The target is a cellulose synthase from Succinivibrionaceae: MSRFFQDIRASSKGFLDLVSIMMKMMEANASKNDVCDFIYEAGLKLSEEYPVHVTDSLSRLNLEMNDILEDLGFGVVTLSDEGDNLKINLRQVPECTDKSYADNFLELFSVLLCGLYKGWFEQTGAPNALKCVVVTLKPQEVVLALKA

The starting binder is an antibody Fv: VH: EVQLQESGPSLVKPSQTLSLTCSVTGDSNTYVASSWIRKFPGNKLEYMGYIVFKTGTNYHPSLKSRISITRDTSKNQYYLQLNSVTTEDTATYYCASGIGFVWGAGTTVTVSS VL: DIVLTQSPATLSVTPGDSVSLSCRASQSVGKYLHWYQQKSHESPRLLIKYASTRMSGIPSRFSGSGSGTDFTLSINSVETEDFGMYFCQQYYDDPTTFGGGTKLEIK

Co-folded model of the target and the binder:
Amino acid sequence: MSRFFQDIRASSKGFLDLVSIMMKMMEANASKNDVCDFIYEAGLKLSEEYPVHVTDSLSRLNLEMNDILEDLGFGVVTLSDEGDNLKINLRQVPECTDKSYADNFLELFSVLLCGLYKGWFEQTGAPNALKCVVVTLKPQEVVLALKA
Amino acid sequence: EVQLQESGPSLVKPSQTLSLTCSVTGDSNTYVASSWIRKFPGNKLEYMGYIVFKTGTNYHPSLKSRISITRDTSKNQYYLQLNSVTTEDTATYYCASGIGFVWGAGTTVTVSS
Amino acid sequence: DIVLTQSPATLSVTPGDSVSLSCRASQSVGKYLHWYQQKSHESPRLLIKYASTRMSGIPSRFSGSGSGTDFTLSINSVETEDFGMYFCQQYYDDPTTFGGGTKLEIK
Repeated sequence: MSRFFQDIRASSKGFLDLVSIMMKMMEANASKNDVCDFIYEAGLKLSEEYPVHVTDSLSRLNLEMNDILEDLGFGVVTLSDEGDNLKINLRQVPECTDKSYADNFLELFSVLLCGLYKGWFEQTGAPNALKCVVVTLKPQEVVLALKA
Repeated sequence: EVQLQESGPSLVKPSQTLSLTCSVTGDSNTYVASSWIRKFPGNKLEYMGYIVFKTGTNYHPSLKSRISITRDTSKNQYYLQLNSVTTEDTATYYCASGIGFVWGAGTTVTVSS
Repeated sequence: DIVLTQSPATLSVTPGDSVSLSCRASQSVGKYLHWYQQKSHESPRLLIKYASTRMSGIPSRFSGSGSGTDFTLSINSVETEDFGMYFCQQYYDDPTTFGGGTKLEIK
């Protein structure tokens, strides 16, 4: 869709700062659980807008997901089969300008990513028992796991 | 498009182990999850269990002591073992992608002496 | 285990009739419910996923509705090719379970 954003090249910094302002407003007006539920649902909806189709190999799925993440500006993913769970390592994840909010931004962004990955793996036929959980948060890096 | 095909014996004696292979061809969604389902005489379906990734298994509680589901990703195959079978295990056995997205053709296994 | 009760057990209809098949769960399963068709001598085919989402290639005369404990598969203007067994499956909790089926047969 041709939009003011496509015609006026908006920096990823501007969008990230807008998102952080919206996150701050949500936290000021709702419980932490309600904010997380809302953001998780946004992740699920994002998976519907940017669906995956590759299901026959982990390496091909990883490539497809990286194509989508590049378009979204969400960094780079490496998927690793840990045997009974899948490790989802995201690097170069976005950060907002406000350093005092960086940890909160990363935490809430990781919830968005859990929703996104839950939605994507449901599209591949995963059982509902597989849940996406946050394992590690580091500056510009998020590690998730898909496990039962 | 994915195709699944079961193979194995059609007749097994009581107390023996039933072993079935599911072969997967085409664009497959079996990597994340692959399952075994059986249909008894009388049209009753039972979900036997699934495997996720390389080794993450989940089995129906009534089968847990005698079932094993494994996979070999290099051959695009996954396997069912059901130990100590009885005549009550007589059924048509299906493999399926995910929890039931695409089903194999099914293989009928009779357990009798 | 979550028990799924399908009714009626058998539904005898003439081609062109519109029908509804019921699936009732013993506890809420949200929308984590699939509908399958199994014709004689064939394997089951997934018709509807997630209570209401029609699979690619499934005719528009099939539709699913409901959430929680009560689910309906509707077939608008039954075709001769639609006769066979219909099963519901919940995948909300393990073990995943199936209903007992509804046989759709020609009157």

The site combines target loops at Val54–Asp56, Gly83–Asn85 and Gly125–Leu130 with helical residues, including Leu58, Arg60 and Phe121–Thr124, and the strand residues Asp81, Leu86 and Leu146. Binder residues are marked VH or VL and numbered sequentially along each chain; unmarked residues are the target's.

None of these binders has been made or assayed, so structures and binding effects alike are predictions. Each step compares a mutation with the parent, the best design so far.

## Step 1: VH V32T

Should VH V32T be considered a gain-of-binding variant? Yes, it is predicted to gain binding, and it becomes the parent.

In CDR-H1, valine rests against Phe121 and Ala126; the similarly sized but polar threonine meets Gly125 instead. The binder shifts, bringing VH Tyr31 onto Phe121 and letting VH Asn29 and VH Thr30 hydrogen-bond to the Leu58 backbone and Asp81, respectively. Backbone bonds to Gly83 and Gly125 are lost. The benefit may come from this overall reseating.

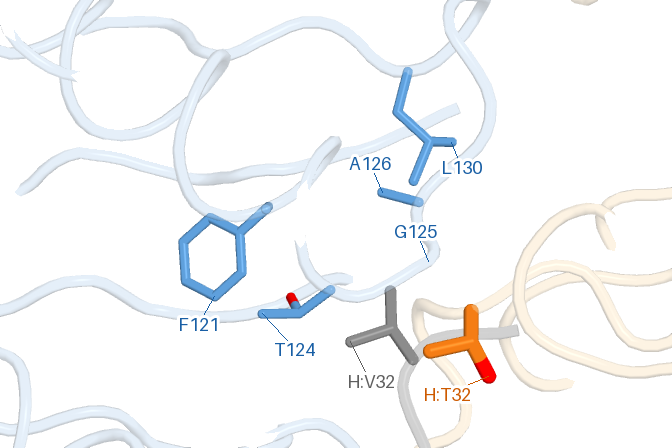
VH V32T near Phe121, Gly125 and Ala126, with the old side chain gray, the new one orange and target residues blue. In every panel, a dashed line is a polar contact in that particular model; the text goes by what most predictions agree on, which may be fewer bonds.

## Step 2: VL Y32N

Does VL Y32N weaken binding? Yes, in the model it does.

The parent's CDR-L1 tyrosine lies against Glu122 and hydrogen-bonds to it. Asparagine makes no lasting contact, probably because it is too short. VL Tyr91 gains a backbone bond to Asn128, but VH Phe101 leaves target Thr55.

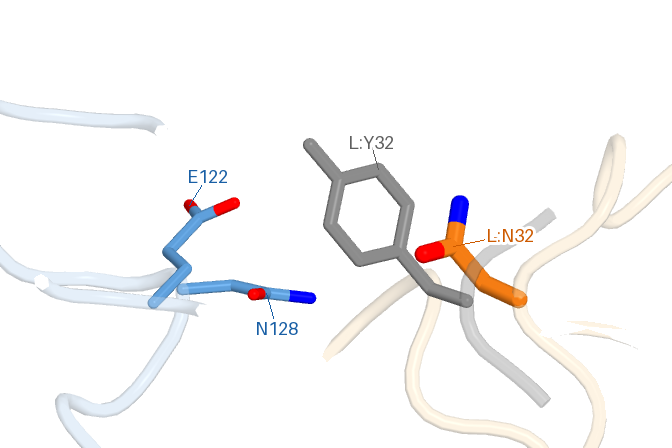
VL Y32N with Glu122 and Asn128.

## Step 3: VH F101L

True or false: VH F101L strengthens binding to the target. False; predicted binding gets much weaker.

This CDR-H3 ring covers target Thr55, Gln123, Thr124 and Gly125, whereas leucine only grazes the last three. VH Tyr31 also loses its hold on Thr124. A broad, flat face seems to matter more here than hydrophobicity alone.

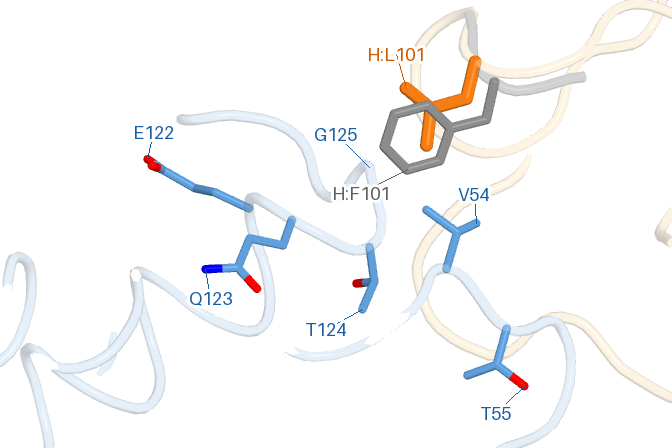
VH F101L beside target Thr55 and Gln123–Gly125.

## Step 4: VH Y31R

Is the VH Y31R variant going to bind the target worse? Yes, far worse, by prediction.

The CDR-H1 tyrosine nestles among Phe121, Thr124, Ala126 and Leu146, hydrogen-bonding to Thr124. A charge plausibly suits this mostly nonpolar patch poorly, but the arginine variant cannot be placed reliably, so its contacts are unknown.

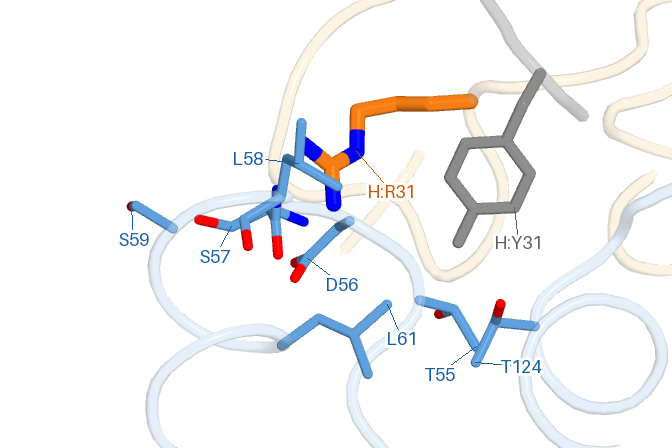
VH Y31R laid onto the parent's pose, near Leu58, Leu61 and Thr124.

## Step 5: VH F101H

Does VH F101H count as a gain-of-binding variant? No, it is expected to lose binding.

Histidine only brushes the four residues that phenylalanine covers. VH Tyr31 again parts from Thr124, although VH Ile99 gains contact with Gly125. The loss is smaller than with leucine, suggesting that a flat ring helps even when smaller and more polar.

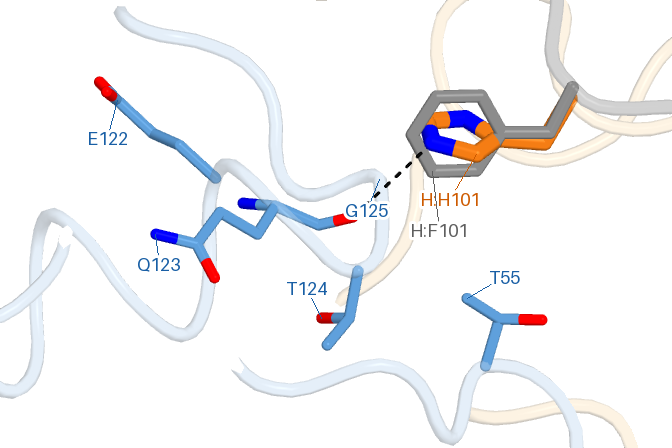
VH F101H beside target Thr55 and Gln123–Gly125.

## Step 6: VL Y91R

Does VL Y91R weaken binding? Yes, computed binding falls sharply.

Tyrosine at this CDR-L3 position scarcely reaches Asn128. Arginine hydrogen-bonds to the backbones of Glu122 and Ala126, but VH Phe101 comes away from target Thr55, Gln123 and Thr124. The long side chain may win its bonds at the cost of more valuable packing.

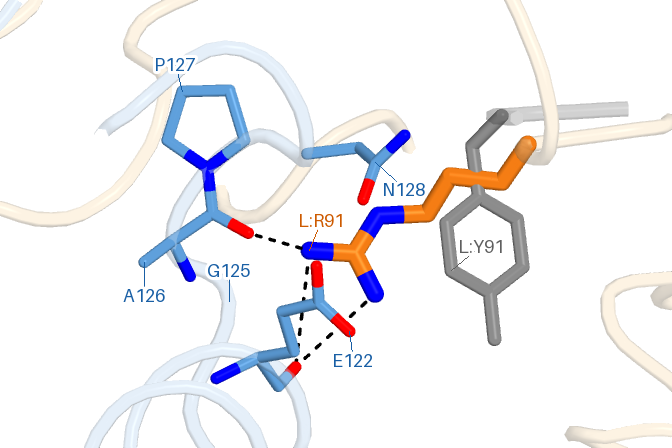
VL Y91R with Glu122, Ala126 and Asn128.

## Step 7: VH Y31F

True or false: VH Y31F strengthens binding. False; modelled binding gets weaker.

Removing the hydroxyl removes the hydrogen bond to Thr124. The ring still meets Phe121 and Thr124, but trades Ala126 and Leu146 for target Thr55, Ser57, Leu58 and Leu61. VH Ala33 also loses its backbone bond to Gly125. The hydroxyl may help position the ring.

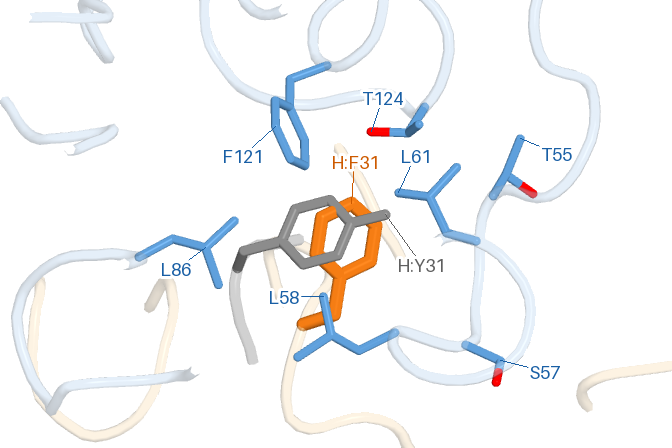
VH Y31F near Leu58, Phe121 and Thr124, with the parent laid onto the new pose.

## Step 8: VH Y31L

Will the VH Y31L variant bind the target worse? Yes, it is predicted to bind much worse.

Of tyrosine's partners, leucine keeps only Phe121, and nearby VH Asn29 moves its hydrogen bond from the Leu58 backbone to that of target Thr55. Since phenylalanine costs less, the aromatic ring appears to contribute as well as the hydroxyl.

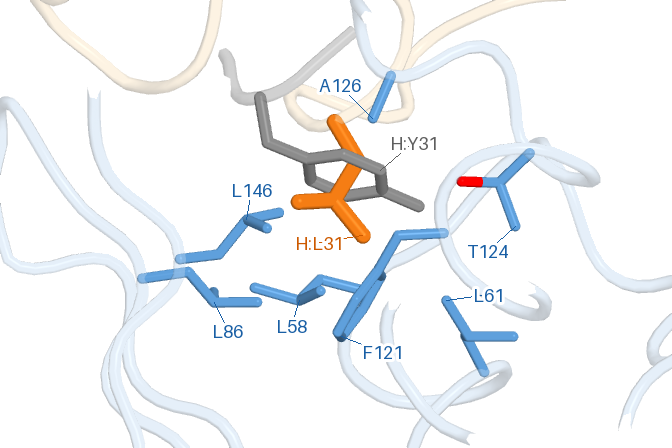
VH Y31L with Phe121, Thr124, Ala126 and Leu146.

## Step 9: VL Y91D

Should VL Y91D be considered a gain-of-binding variant? Yes, it gains predicted binding and joins VH V32T in the new parent.

Aspartate turns tyrosine's glancing touch on Asn128 into a hydrogen bond to its backbone, a job well suited to a short acceptor. The binder shifts: VH Asp27 forms a salt bridge with Arg60, while VH Tyr31 and the VH Lys54 backbone bond to Asp81. In exchange, VH Tyr31 leaves Phe121, and VH Asn29 and VH Thr30 lose their bonds from step 1. Both the local bond and the shift may contribute.

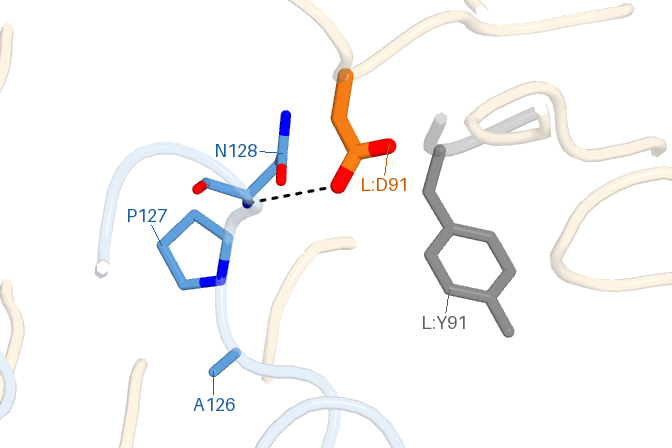
VL Y91D beside Ala126, Pro127 and Asn128.

## Step 10: VL P95N

Does VL P95N weaken binding? No, predicted binding looks unaffected, and the parent stays.

Neither proline nor asparagine keeps contact with the target from this CDR-L3 position, which probably explains the tolerance.

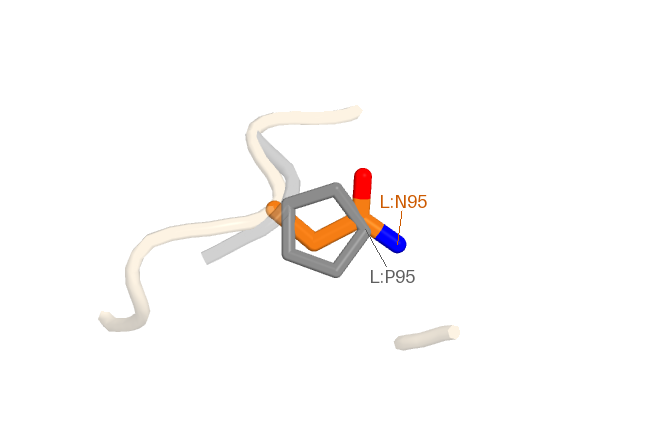
VL P95N, with no target residue close enough to draw.

## Step 11: VH Y31W

True or false: VH Y31W strengthens binding. False; binding weakens in the model.

In the current parent, tyrosine lies against Leu58 and Asp81 and hydrogen-bonds to the latter. Tryptophan instead spreads over Ser57, Leu58, Leu61 and Phe121. The extra nonpolar surface apparently cannot replace a well-placed hydroxyl.

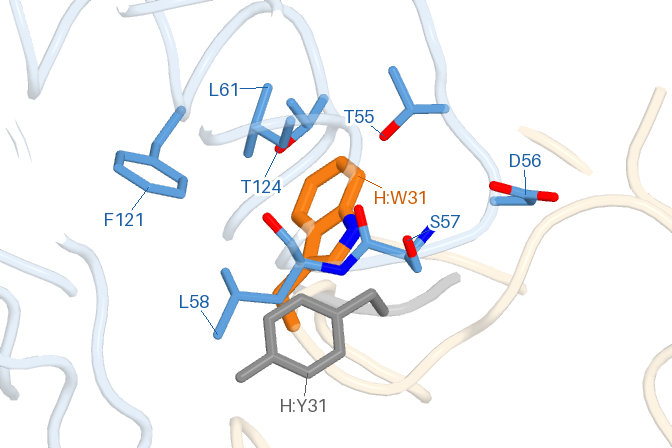
VH Y31W with Ser57, Leu58, Leu61 and Phe121.

## Step 12: VL G30S

Is the VL G30S variant going to bind worse? No, it is expected to bind about equally, and it is not carried forward.

Neither glycine nor serine engages the target steadily, and CDR-L1 seems to have room for the small added side chain.

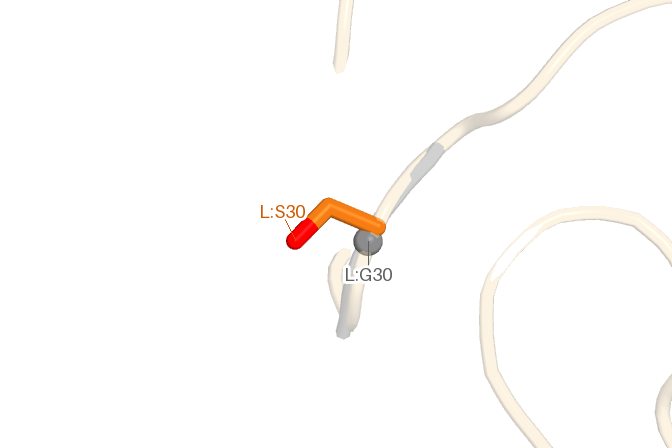
VL G30S, with no target residue near enough to show.

## Step 13: VH F53H

Is VH F53H a gain-of-binding variant? No, it suffers a large predicted loss.

The CDR-H2 phenylalanine sits against Asn85, Leu86, Leu130 and Leu146. Histidine hydrogen-bonds to Asp81 and the Leu86 and Leu146 backbones, but gives up the packing against Leu130 and Leu146. The binder moves, breaking the Arg60 salt bridge and the bond from VH Tyr31 to Asp81. This leucine cluster seems to need a nonpolar partner.

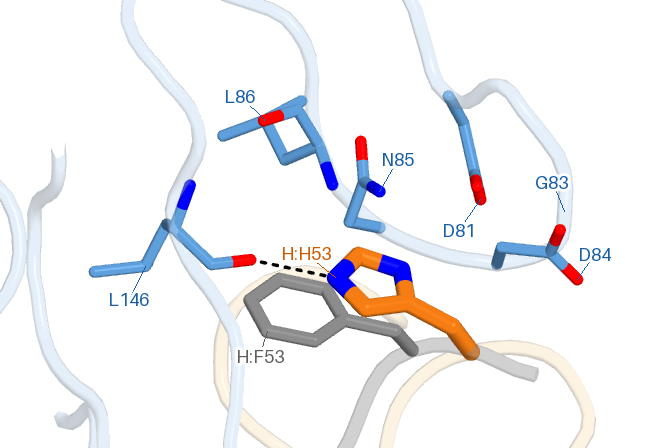
VH F53H near Asp81, Leu86 and Leu146, with the parent laid onto the new pose.

## Step 14: VH S28E

Does VH S28E weaken binding? Yes, the prediction is that it does.

The CDR-H1 serine bonds backbone to backbone with Asp56, which glutamate hardly touches. Neighbouring VH Asp27 also loses Arg60. Another negative charge near Asp56 may push this stretch of loop out of place.

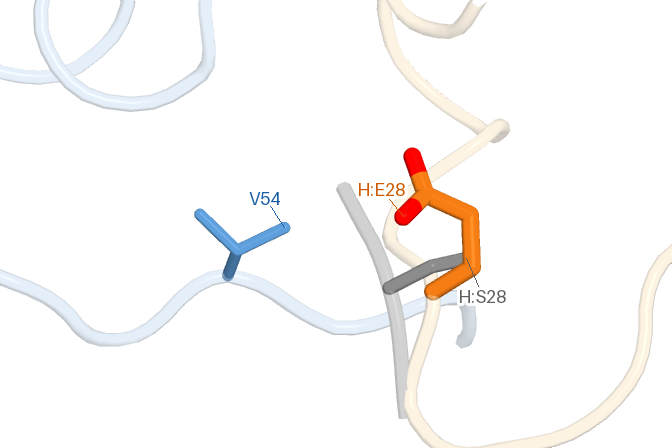
VH S28E with Val54.

## Step 15: VH G98N

True or false: VH G98N strengthens binding. False; computed binding gets far weaker.

Glycine in CDR-H3 just skims Gly125, while asparagine presses against it. The binder shifts, VH Ile99 loses its backbone bond to Gly125, and the CDR-H1 bonds to Arg60 and Asp81 break. There is probably too little room for this side chain.

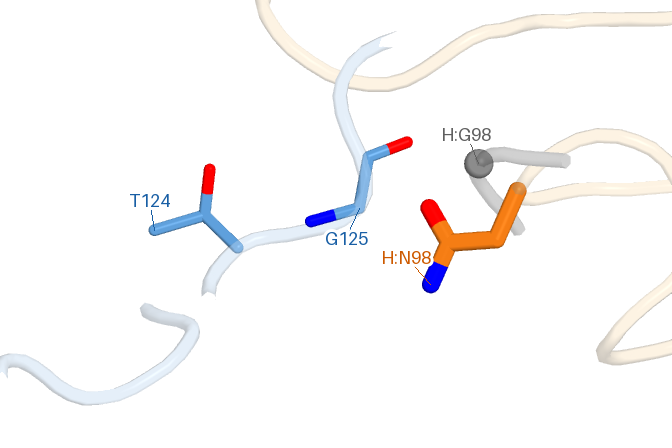
VH G98N beside Thr124 and Gly125.

## Step 16: VL Y32D

Will the VL Y32D variant bind the target worse? Yes, much worse, as modelled.

Tyrosine now hydrogen-bonds to Glu122 and Asn128 and leans on the latter. Aspartate loses these contacts and puts a negative charge near Glu122; the binder moves, and the Arg60 salt bridge breaks. Repulsion may explain why this costs more than neutral asparagine does in step 2, though the parents differ.

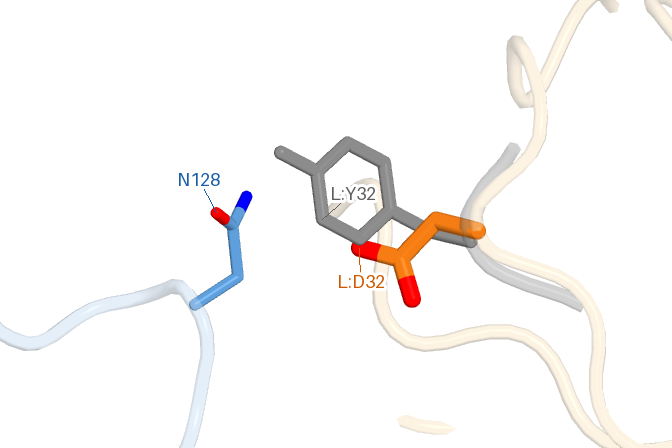
VL Y32D near Asn128, with the parent laid onto the new pose.

## Step 17: VL Y92F

Should VL Y92F be considered a gain-of-binding variant? No, its predicted effect is neutral, so the parent stands.

Both residues bond to Asn128 through the CDR-L3 backbone, so the hydroxyl appears dispensable.

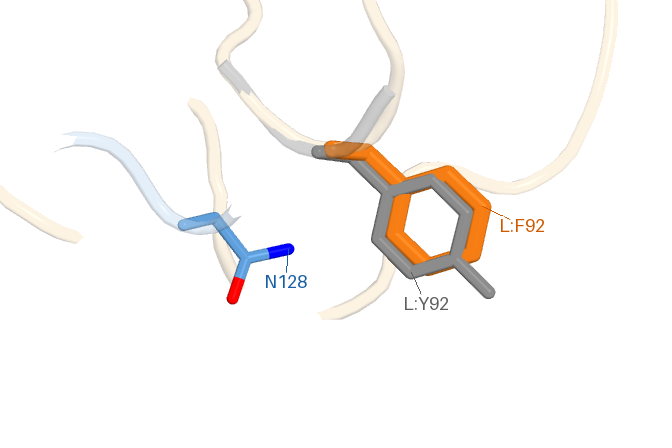
VL Y92F beside Asn128.

## The final design and what the target wants

The best design is VH V32T + VL Y91D, with a confidently modelled interface and far better predicted binding than the start: VH: EVQLQESGPSLVKPSQTLSLTCSVTGDSNTYTASSWIRKFPGNKLEYMGYIVFKTGTNYHPSLKSRISITRDTSKNQYYLQLNSVTTEDTATYYCASGIGFVWGAGTTVTVSS VL: DIVLTQSPATLSVTPGDSVSLSCRASQSVGKYLHWYQQKSHESPRLLIKYASTRMSGIPSRFSGSGSGTDFTLSINSVETEDFGMYFCQQDYDDPTTFGGGTKLEIK

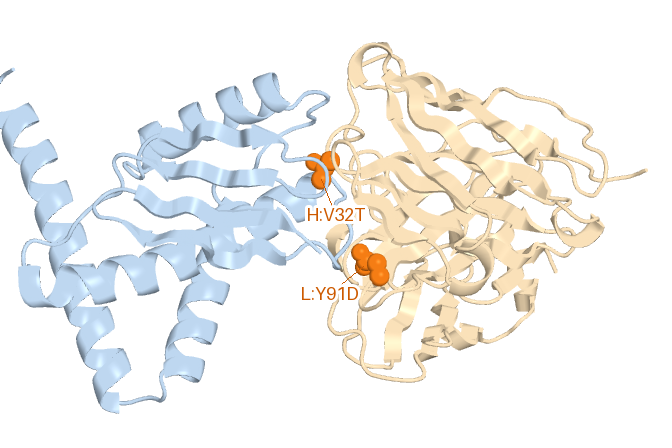
The final complex, with the target pale blue, the binder pale orange and the side chains changed by VH V32T + VL Y91D as orange spheres.

The predictions favor an interface carried by aromatic residues: VH Phe53 in the Leu86, Leu130 and Leu146 cluster, VH Phe101 across Thr124 and Gly125, VH Tyr31 at Leu58 and Asp81, and VL Tyr32 at Glu122 and Asn128. The first two positions prefer a nonpolar ring, and the last two do best with tyrosine, which both packs and hydrogen-bonds.

Around these, they favor compact residues: threonine at VH 32, aspartate at VL 91 to meet the Asn128 backbone, and VH Ser28 and VH Gly98 where the backbones approach closely. VL 30, VL 92 and VL 95 tolerate the mutations tried, without predicted gain.

They disfavor shrinking or replacing the key rings, adding negative charge near Asp56 or Glu122, crowding Gly125, and placing arginine at VL 91. New hydrogen bonds alone do not promise better predicted binding, especially when the packing of VH Phe53 or VH Phe101 is given up to make them.